How a small binder meets a flat, greasy and partly charged protein surface

The problem is to cover a target surface that changes character over a short distance. One part is an exposed strand, H14 to K16, whose backbone can pair with a binder strand. Around it lie greasy helical side chains such as L23, L26, F56 and L77, and among these sit charged residues: R27 is positive, D49 and E53 negative. A binder must bury the greasy parts without leaving the charges unanswered.

The target is an HTH araC/xylS-type domain-containing protein from Neptunomonas japonica; proteins of this family are typically DNA-binding regulators of transcription.

Target sequence: MDHPFVKGLPCFIHIKASETPQLAWLRSLVTVLANESRQPSPGSTVIVDRLTEVLFIQLMRTYMENSSNSEGYIIALADLQIGSALNLIHSETKAHWSVEQLGDAVSLSRTAFTEKLSRMVGMPPKTYLINWRMQKAKTQLEHTDTAMIDIAQGAGYSSEAAFSKAFKHYYDQPPGQVRRNSNPH

The binder is a 70-residue miniprotein with three strands and a long helix. Strand 1 pairs with the target's exposed strand, while the helix lies across the greasy surface.

Starting binder sequence: SRRRRRDEPGISLETRQDGDRLEFTLADYIPDDERGLRVRTISVSAPASRLARRLRAVADALRRRAGRLQ

The predicted pose of the binder on its target:
Amino acid sequence: MDHPFVKGLPCFIHIKASETPQLAWLRSLVTVLANESRQPSPGSTVIVDRLTEVLFIQLMRTYMENSSNSEGYIIALADLQIGSALNLIHSETKAHWSVEQLGDAVSLSRTAFTEKLSRMVGMPPKTYLINWRMQKAKTQLEHTDTAMIDIAQGAGYSSEAAFSKAFKHYYDQPPGQVRRNSNPH
Amino acid sequence: SRRRRRDEPGISLETRQDGDRLEFTLADYIPDDERGLRVRTISVSAPASRLARRLRAVADALRRRAGRLQ
Repeated sequence: MDHPFVKGLPCFIHIKASETPQLAWLRSLVTVLANESRQPSPGSTVIVDRLTEVLFIQLMRTYMENSSNSEGYIIALADLQIGSALNLIHSETKAHWSVEQLGDAVSLSRTAFTEKLSRMVGMPPKTYLINWRMQKAKTQLEHTDTAMIDIAQGAGYSSEAAFSKAFKHYYDQPPGQVRRNSNPH
Repeated sequence: SRRRRRDEPGISLETRQDGDRLEFTLADYIPDDERGLRVRTISVSAPASRLARRLRAVADALRRRAGRLQ
């Protein structure tokens, strides 16, 4: 259900006209999408589906070209060693990756792995793991009724209390409040 | 406060995941002689798994290019 590329993206971006030489092209795609959505004709669903994908990919590329931190996701994913480590984290083949285990999986010492990932991604591997686990947990709180203990376990915590403390530290809100805000019933 | 960032000419993308789909709200802020900015908003969605596969394929292609330089 959760997808690592989508989880790593900001929930809001603004692409400034002054910084974007290709904005006219992007605006044309938005216009075509808007027209197809408001005045459907035969094949409109297929056209909207395809153009939505094109627009999304182009907006993400544009955003990432205008920010060194955003380029880190695409560039890091393209690296043989770091990209493989990120795929292991995102695939969740193992619930609790350690920095040492990730280094071993890509044939790097812990120190070499930490240095290379930090350079390419812009944060240390332990920080990246925590960020990813917290984002995943937040999505589960917002979009599922999964029990809190199960969310805590999936985030790598042995207790709900430890998870709640870490989550509040990271988001400035307890996990119960985040769930309530997303399900006001 | 949030109006300032959204009031500059350009395109805003707000994304949220709704189950298996990624929902987009796109706001196109266009210069307007009478109001300074005019906004056009659309909402579209796509399967999150499909979008992730597309982005992963691009990243994989870049990774393969890097590997050929070994």

Every structure and every effect on binding below is computed, read from a structure prediction model's view of the interface; nothing is measured. Each mutant is compared with the incumbent, the best design so far.

1. The first mutation is R50Y, on the binder's helix. In the incumbent, binder R50 forms salt bridges with target D49 and E53, although target R50, also positive, is close by. The sequence containing R50Y is predicted to bind the target more loosely, so the incumbent stays. Y50 keeps a hydrogen bond to E53 but has no salt bridge. Tyrosine is uncharged, so the likely cost is the lost charge pairing with two acids.

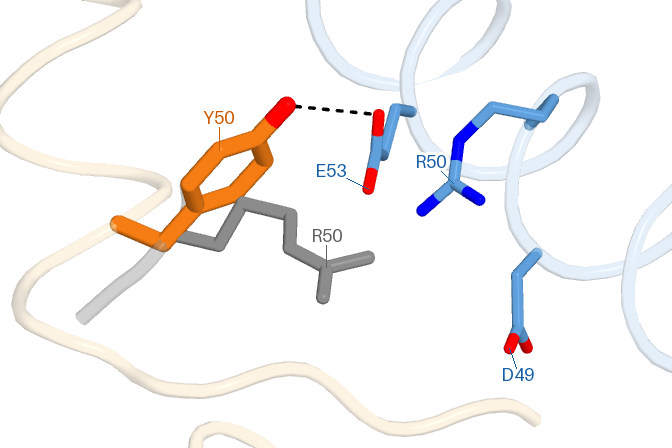
Binder R50Y near target D49, R50 and E53, with the old side chain gray, the new one orange and the target's residues blue. In every panel, a dashed line is a polar contact in that particular model; the text follows the consensus of the predictions, so the two can differ.

2. The next mutant carries I11E + I42V, on strands 1 and 3. Binder I11 packs against target L23 and L26 and pairs through its backbone with I15; I42 packs against V30, L33 and A34. Upon I11E + I42V, the complex is predicted to form less readily, and neither mutation is kept. E11 now rests against R27, V42 loses V30, and the binder shifts on the surface, dropping several strand contacts. A charged side chain probably suits the leucines poorly, but the pair cannot be separated here.

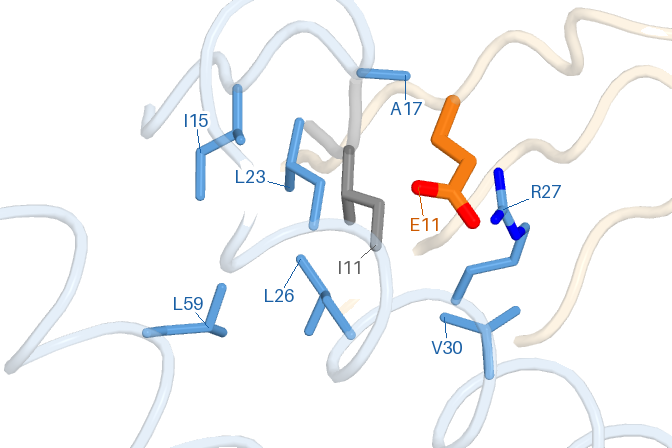
Binder I11E near target I15, A17, L23, L26, R27, V30 and L59.

3. G10A + T15E changes strand 1 twice. G10 only grazes the target around H14 to A17, L23 and R27, while T15 pairs with C11 through its backbone. The G10A + T15E variant looks, in the model, like neither a better nor a worse binder than the incumbent, which is retained. A10 still makes only glancing contacts, and E15 keeps the backbone pairing. Nearby, binder E8 exchanges its salt bridge with K16 for hydrogen bonds at A17 and S18, perhaps one reason the balance holds.

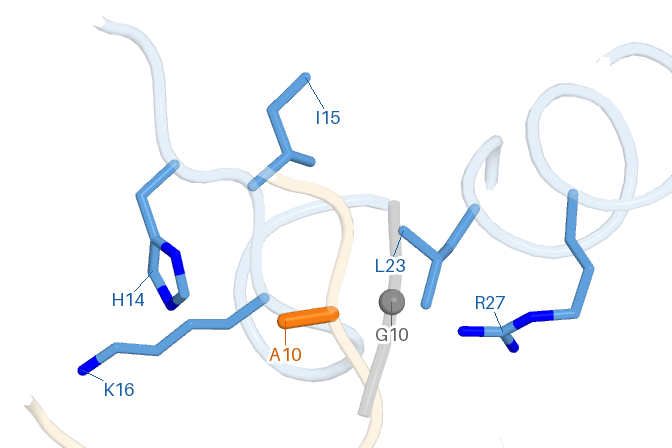
Binder G10A, with the old binder laid onto the new pose, near target H14, I15, K16, L23 and R27.

4. D20L + R40Y pairs a loop mutation with one on strand 3. D20 has no steady contact with the target; R40 packs against T31 and hydrogen-bonds to it. Computationally, the binder carrying D20L + R40Y binds unfavorably compared with the incumbent, which remains in place. L20 finds M1, but Y40 settles on nothing, and I42 loses V30. The missing polar contact with T31 may explain the result, though D20L could contribute.

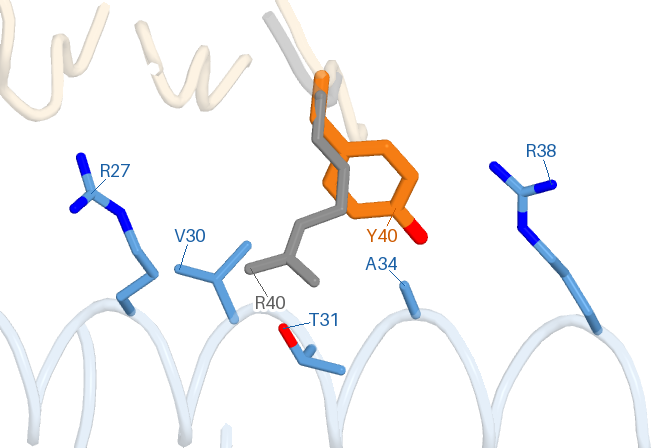
Binder R40Y near target R27, V30, T31, A34 and R38.

5. S49D sits near the start of the helix, where S49 merely brushes target H3. Introduced into the binder, S49D gives a predicted affinity that is conserved, and the incumbent is unchanged. D49 brushes H3 just as lightly. With so little contact before or after, a neutral result is unsurprising.

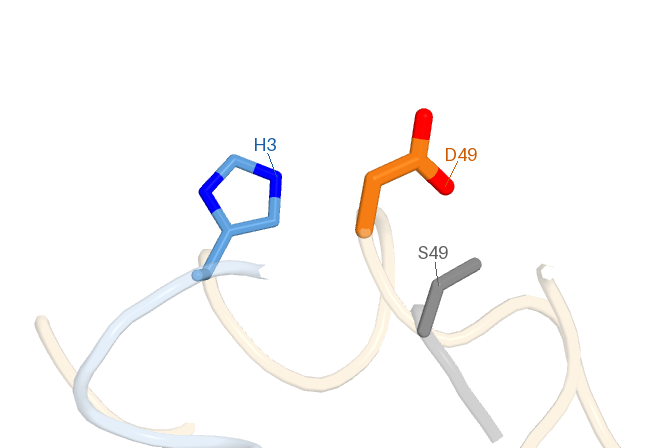
Binder S49D near target H3.

6. T15P returns to strand 1, now as a single mutation. T15's steady contact is the backbone hydrogen bond with C11. The sequence containing T15P is predicted to bind the target more tightly, and it becomes the new incumbent. P15 gives up that hydrogen bond and packs against L9; binder L22 also reaches L9, and Q17 reaches V6. Proline's greasy ring plausibly suits L9, and the added packing may outweigh the lost bond.

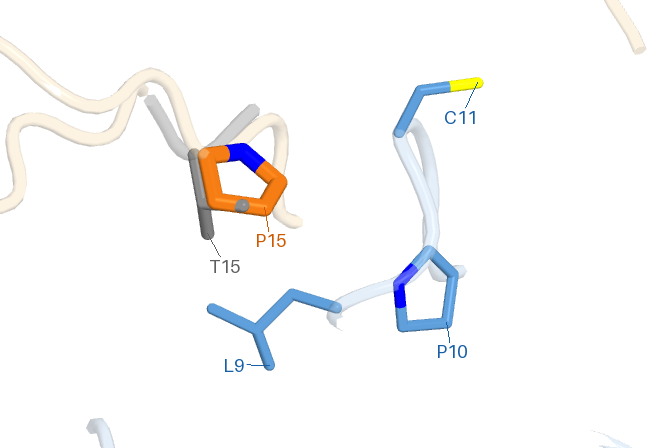
Binder T15P near target L9, P10 and C11.

7. S49D is tried again, now beside P15. In this incumbent S49 has no steady contact. Upon S49D, the complex is predicted to form as readily as before, so S49 stays. This time D49 does pack against H3 and hydrogen-bond to it, while E8 loses its hydrogen bond to S18. The gain and the loss may offset each other.

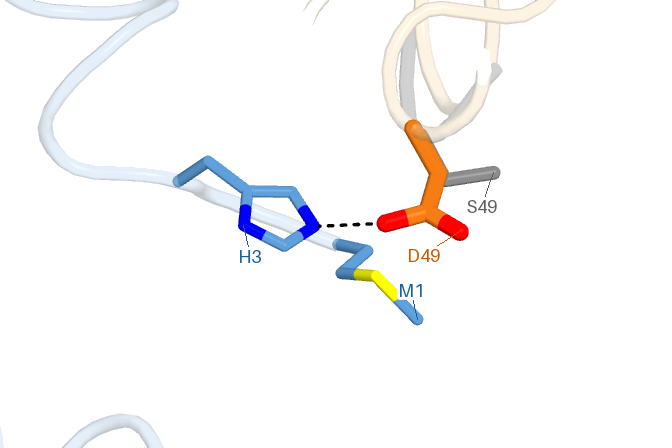
Binder S49D near target M1 and H3.

8. R63V lies toward the far end of the helix. The side chain of R63 hydrogen-bonds to the backbone of L77 and packs along A78, D79, L80 and G83. The R63V variant looks, by prediction, like a worse binder than the incumbent, and R63 is kept. V63 touches only I75, and neighboring helix contacts rearrange. Valine is short and nonpolar, so it probably cannot replace either the reach or the hydrogen bond of arginine.

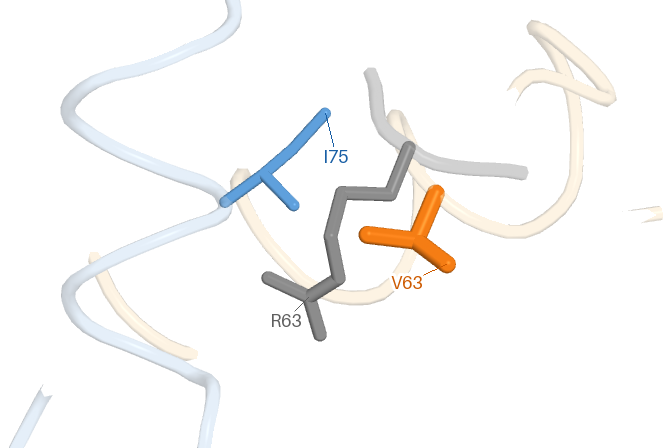
Binder R63V, with the old binder laid onto the new pose, near target I75.

9. I42L tests strand 3 with a single mutation. I42 packs against L33 and A34. Computationally, the binder carrying I42L binds comparably to the incumbent, which keeps I42. L42 packs against the same two residues. Isoleucine and leucine are alike in size and greasiness, which fits the result.

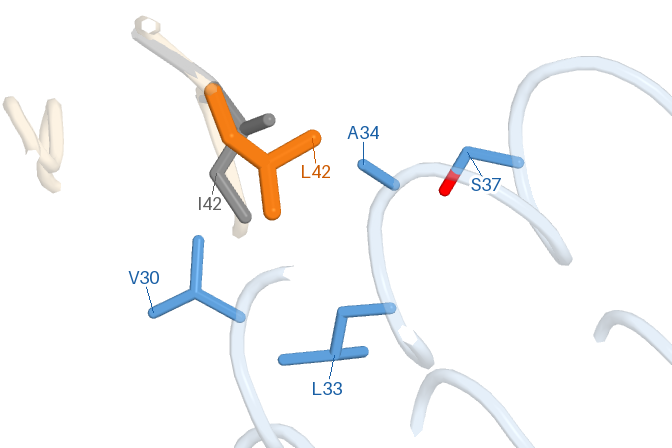
Binder I42L near target V30, L33, A34 and S37.

10. L51Y is on the helix, where L51 packs against F5, E53 and F56. Introduced into the binder, L51Y gives a predicted affinity that is severely compromised, and L51 remains. Y51 still meets E53 and F56 but loses F5, and farther along the helix L62 and R63 lose contacts too. Tyrosine is larger and more polar than leucine, so it probably fits this greasy spot badly.

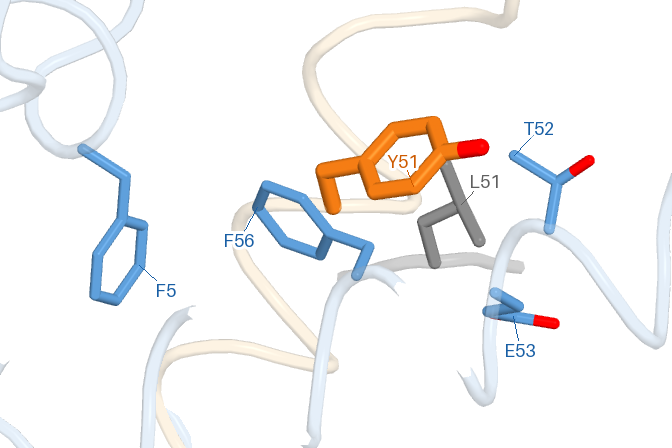
Binder L51Y near target F5, T52, E53 and F56.

11. R6P + L62F joins a loop mutation to one on the helix. R6 has no steady contact in this incumbent; L62 packs against M64, E65 and A78. The sequence containing R6P + L62F is predicted to bind the target more tightly, and both mutations are carried forward. P6 packs against H14, while F62 keeps L62's contacts and adds R61. The larger aromatic ring may help by covering more surface, but the two mutations were never tested apart.

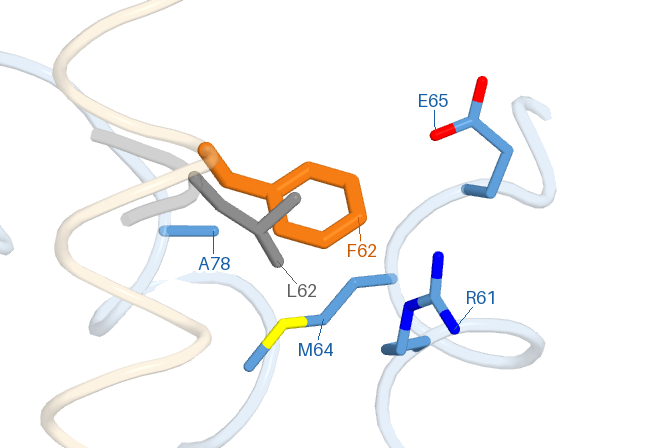
Binder L62F near target R61, M64, E65 and A78.

12. R40A + L55V changes strand 3 and the helix. R40 again holds T31 by packing and a hydrogen bond; L55 packs against F5, M60, M64, I74 and L77. Upon R40A + L55V, the complex is predicted to form less readily, so both original residues stay. A40 has no steady contact, and V55 reaches F5, F56 and M60 but not M64, I74 or L77. Both new side chains are smaller, and lost reach is the likely problem, whichever matters more.

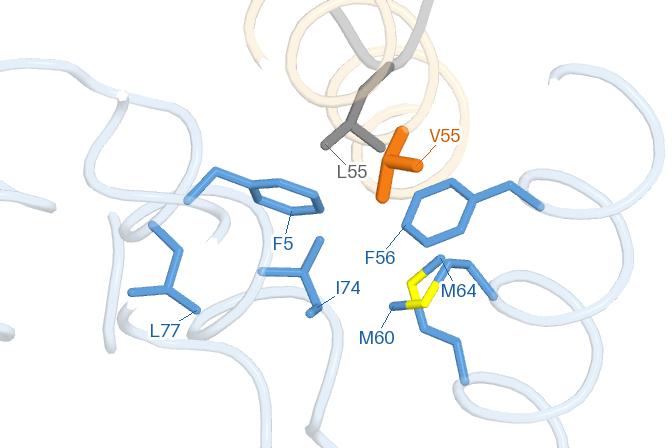
Binder L55V near target F5, F56, M60, M64, I74 and L77.

13. R40K + R56S swaps one positive residue for another on strand 3 and shortens a helix residue. R40 contacts T31 as before, and R56 only skims H90. The R40K + R56S variant looks, in the model, like a worse binder than the incumbent, which stands. S56 gains contact with N87 and a hydrogen bond to H90, yet K40 loses T31. Lysine keeps the charge, so charge alone does not seem to secure that contact.

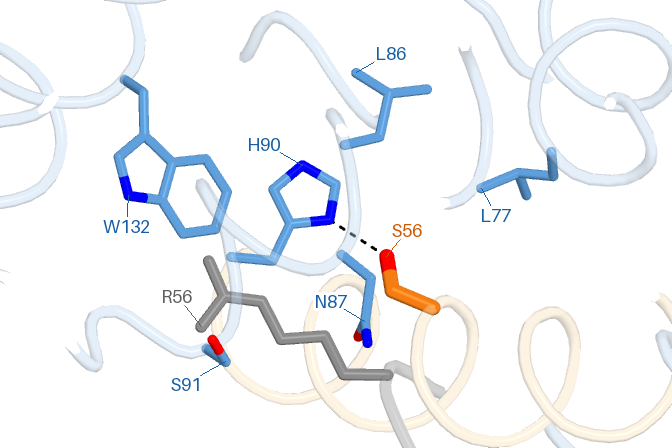
Binder R56S near target L77, L86, N87, H90, S91 and W132.

14. D28Y + A52L alters strand 2 and the helix. D28 forms a salt bridge with target R27, and A52 packs against F5. Computationally, the binder carrying D28Y + A52L binds far less favorably than the incumbent, and neither mutation is kept. Y28 packs against V30 instead, L52 adds H3, and hydrogen bonds made by E8, Y29 and R40 disappear. Losing the negative partner for R27 is a plausible cause, but the larger L52 may share the blame.

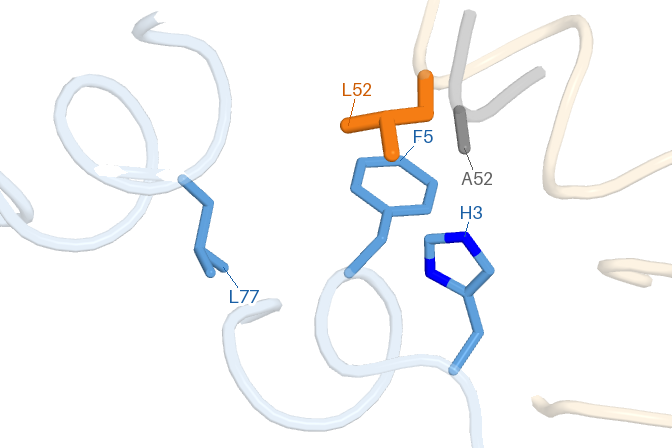
Binder A52L near target H3, F5 and L77.

15. I11Q + A59L touches strand 1 and the helix. I11 packs against L23 and L26 and pairs with I15; A59 packs against L77. Introduced into the binder, I11Q + A59L gives a predicted affinity that is severely compromised, so the incumbent holds. Q11 keeps all of I11's contacts, while L59 trades L77 for M64. The contacts alone do not account for so large a drop; a polar side chain against leucines is one possible factor, a bulkier residue 59 another.

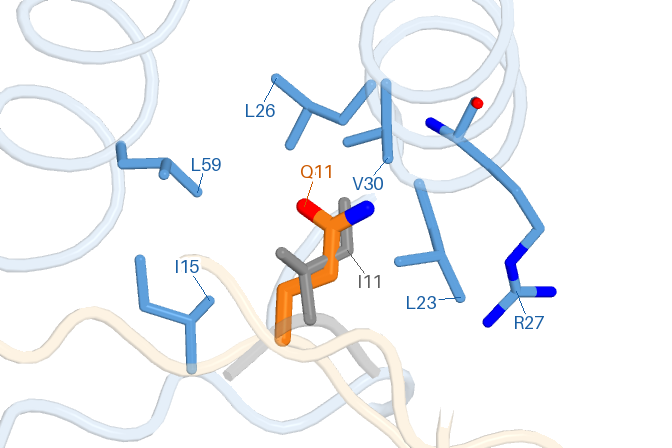
Binder I11Q near target I15, L23, L26, R27, V30 and L59.

The best design is therefore the incumbent from the eleventh mutant, carrying T15P, R6P and L62F. It is predicted to bind far better than the starting binder, with a confidently modelled interface.

Final binder sequence: SRRRRPDEPGISLEPRQDGDRLEFTLADYIPDDERGLRVRTISVSAPASRLARRLRAVADAFRRRAGRLQ

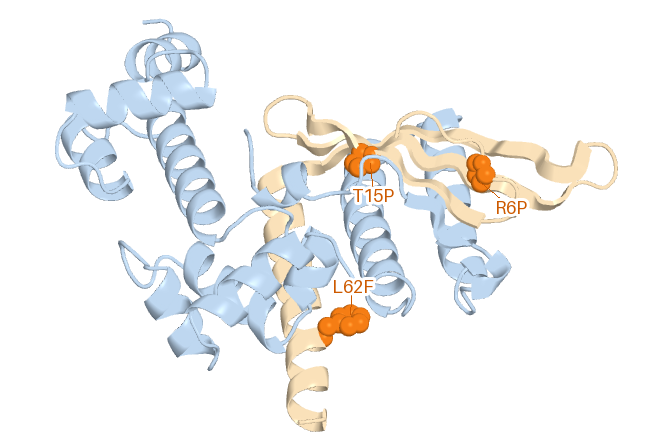
The whole final complex, with the target pale blue, the binder pale orange, and the side chains that differ from the start as orange spheres.

What does this target want from a binder? The predictions favor a strand that pairs with I13 and I15 and keeps a greasy residue at position 11, facing L23 and L26; both polar replacements there fared worse, though each came with a second mutation. At position 42, facing L33 and A34, isoleucine and leucine serve equally well. Proline suits position 15, beside L9, the clearest single gain.

On the helix, the predictions favor leucine at 51, against F5 and F56, and arginine at 50, facing D49 and E53. Arginine at 63 also earns its place with its long reach and its hydrogen bond to the backbone of L77. Leucine at 55 appears useful for its reach, and phenylalanine at 62 came with a gain it shares with proline at 6. Position 49 tolerates serine or aspartate.

Arginine at 40, beside T31, is worth keeping: tyrosine, alanine and lysine all lost that contact in weaker mutants, although never alone. Aspartate at 28, paired with R27, deserves the same cautious respect. What to avoid, then, is polarity or charge against the leucines, tyrosine in place of L51, and short or uncharged substitutes where an arginine reaches a partner. A new contact is no guarantee either: S56 gained a hydrogen bond in a mutant that was still predicted to be worse.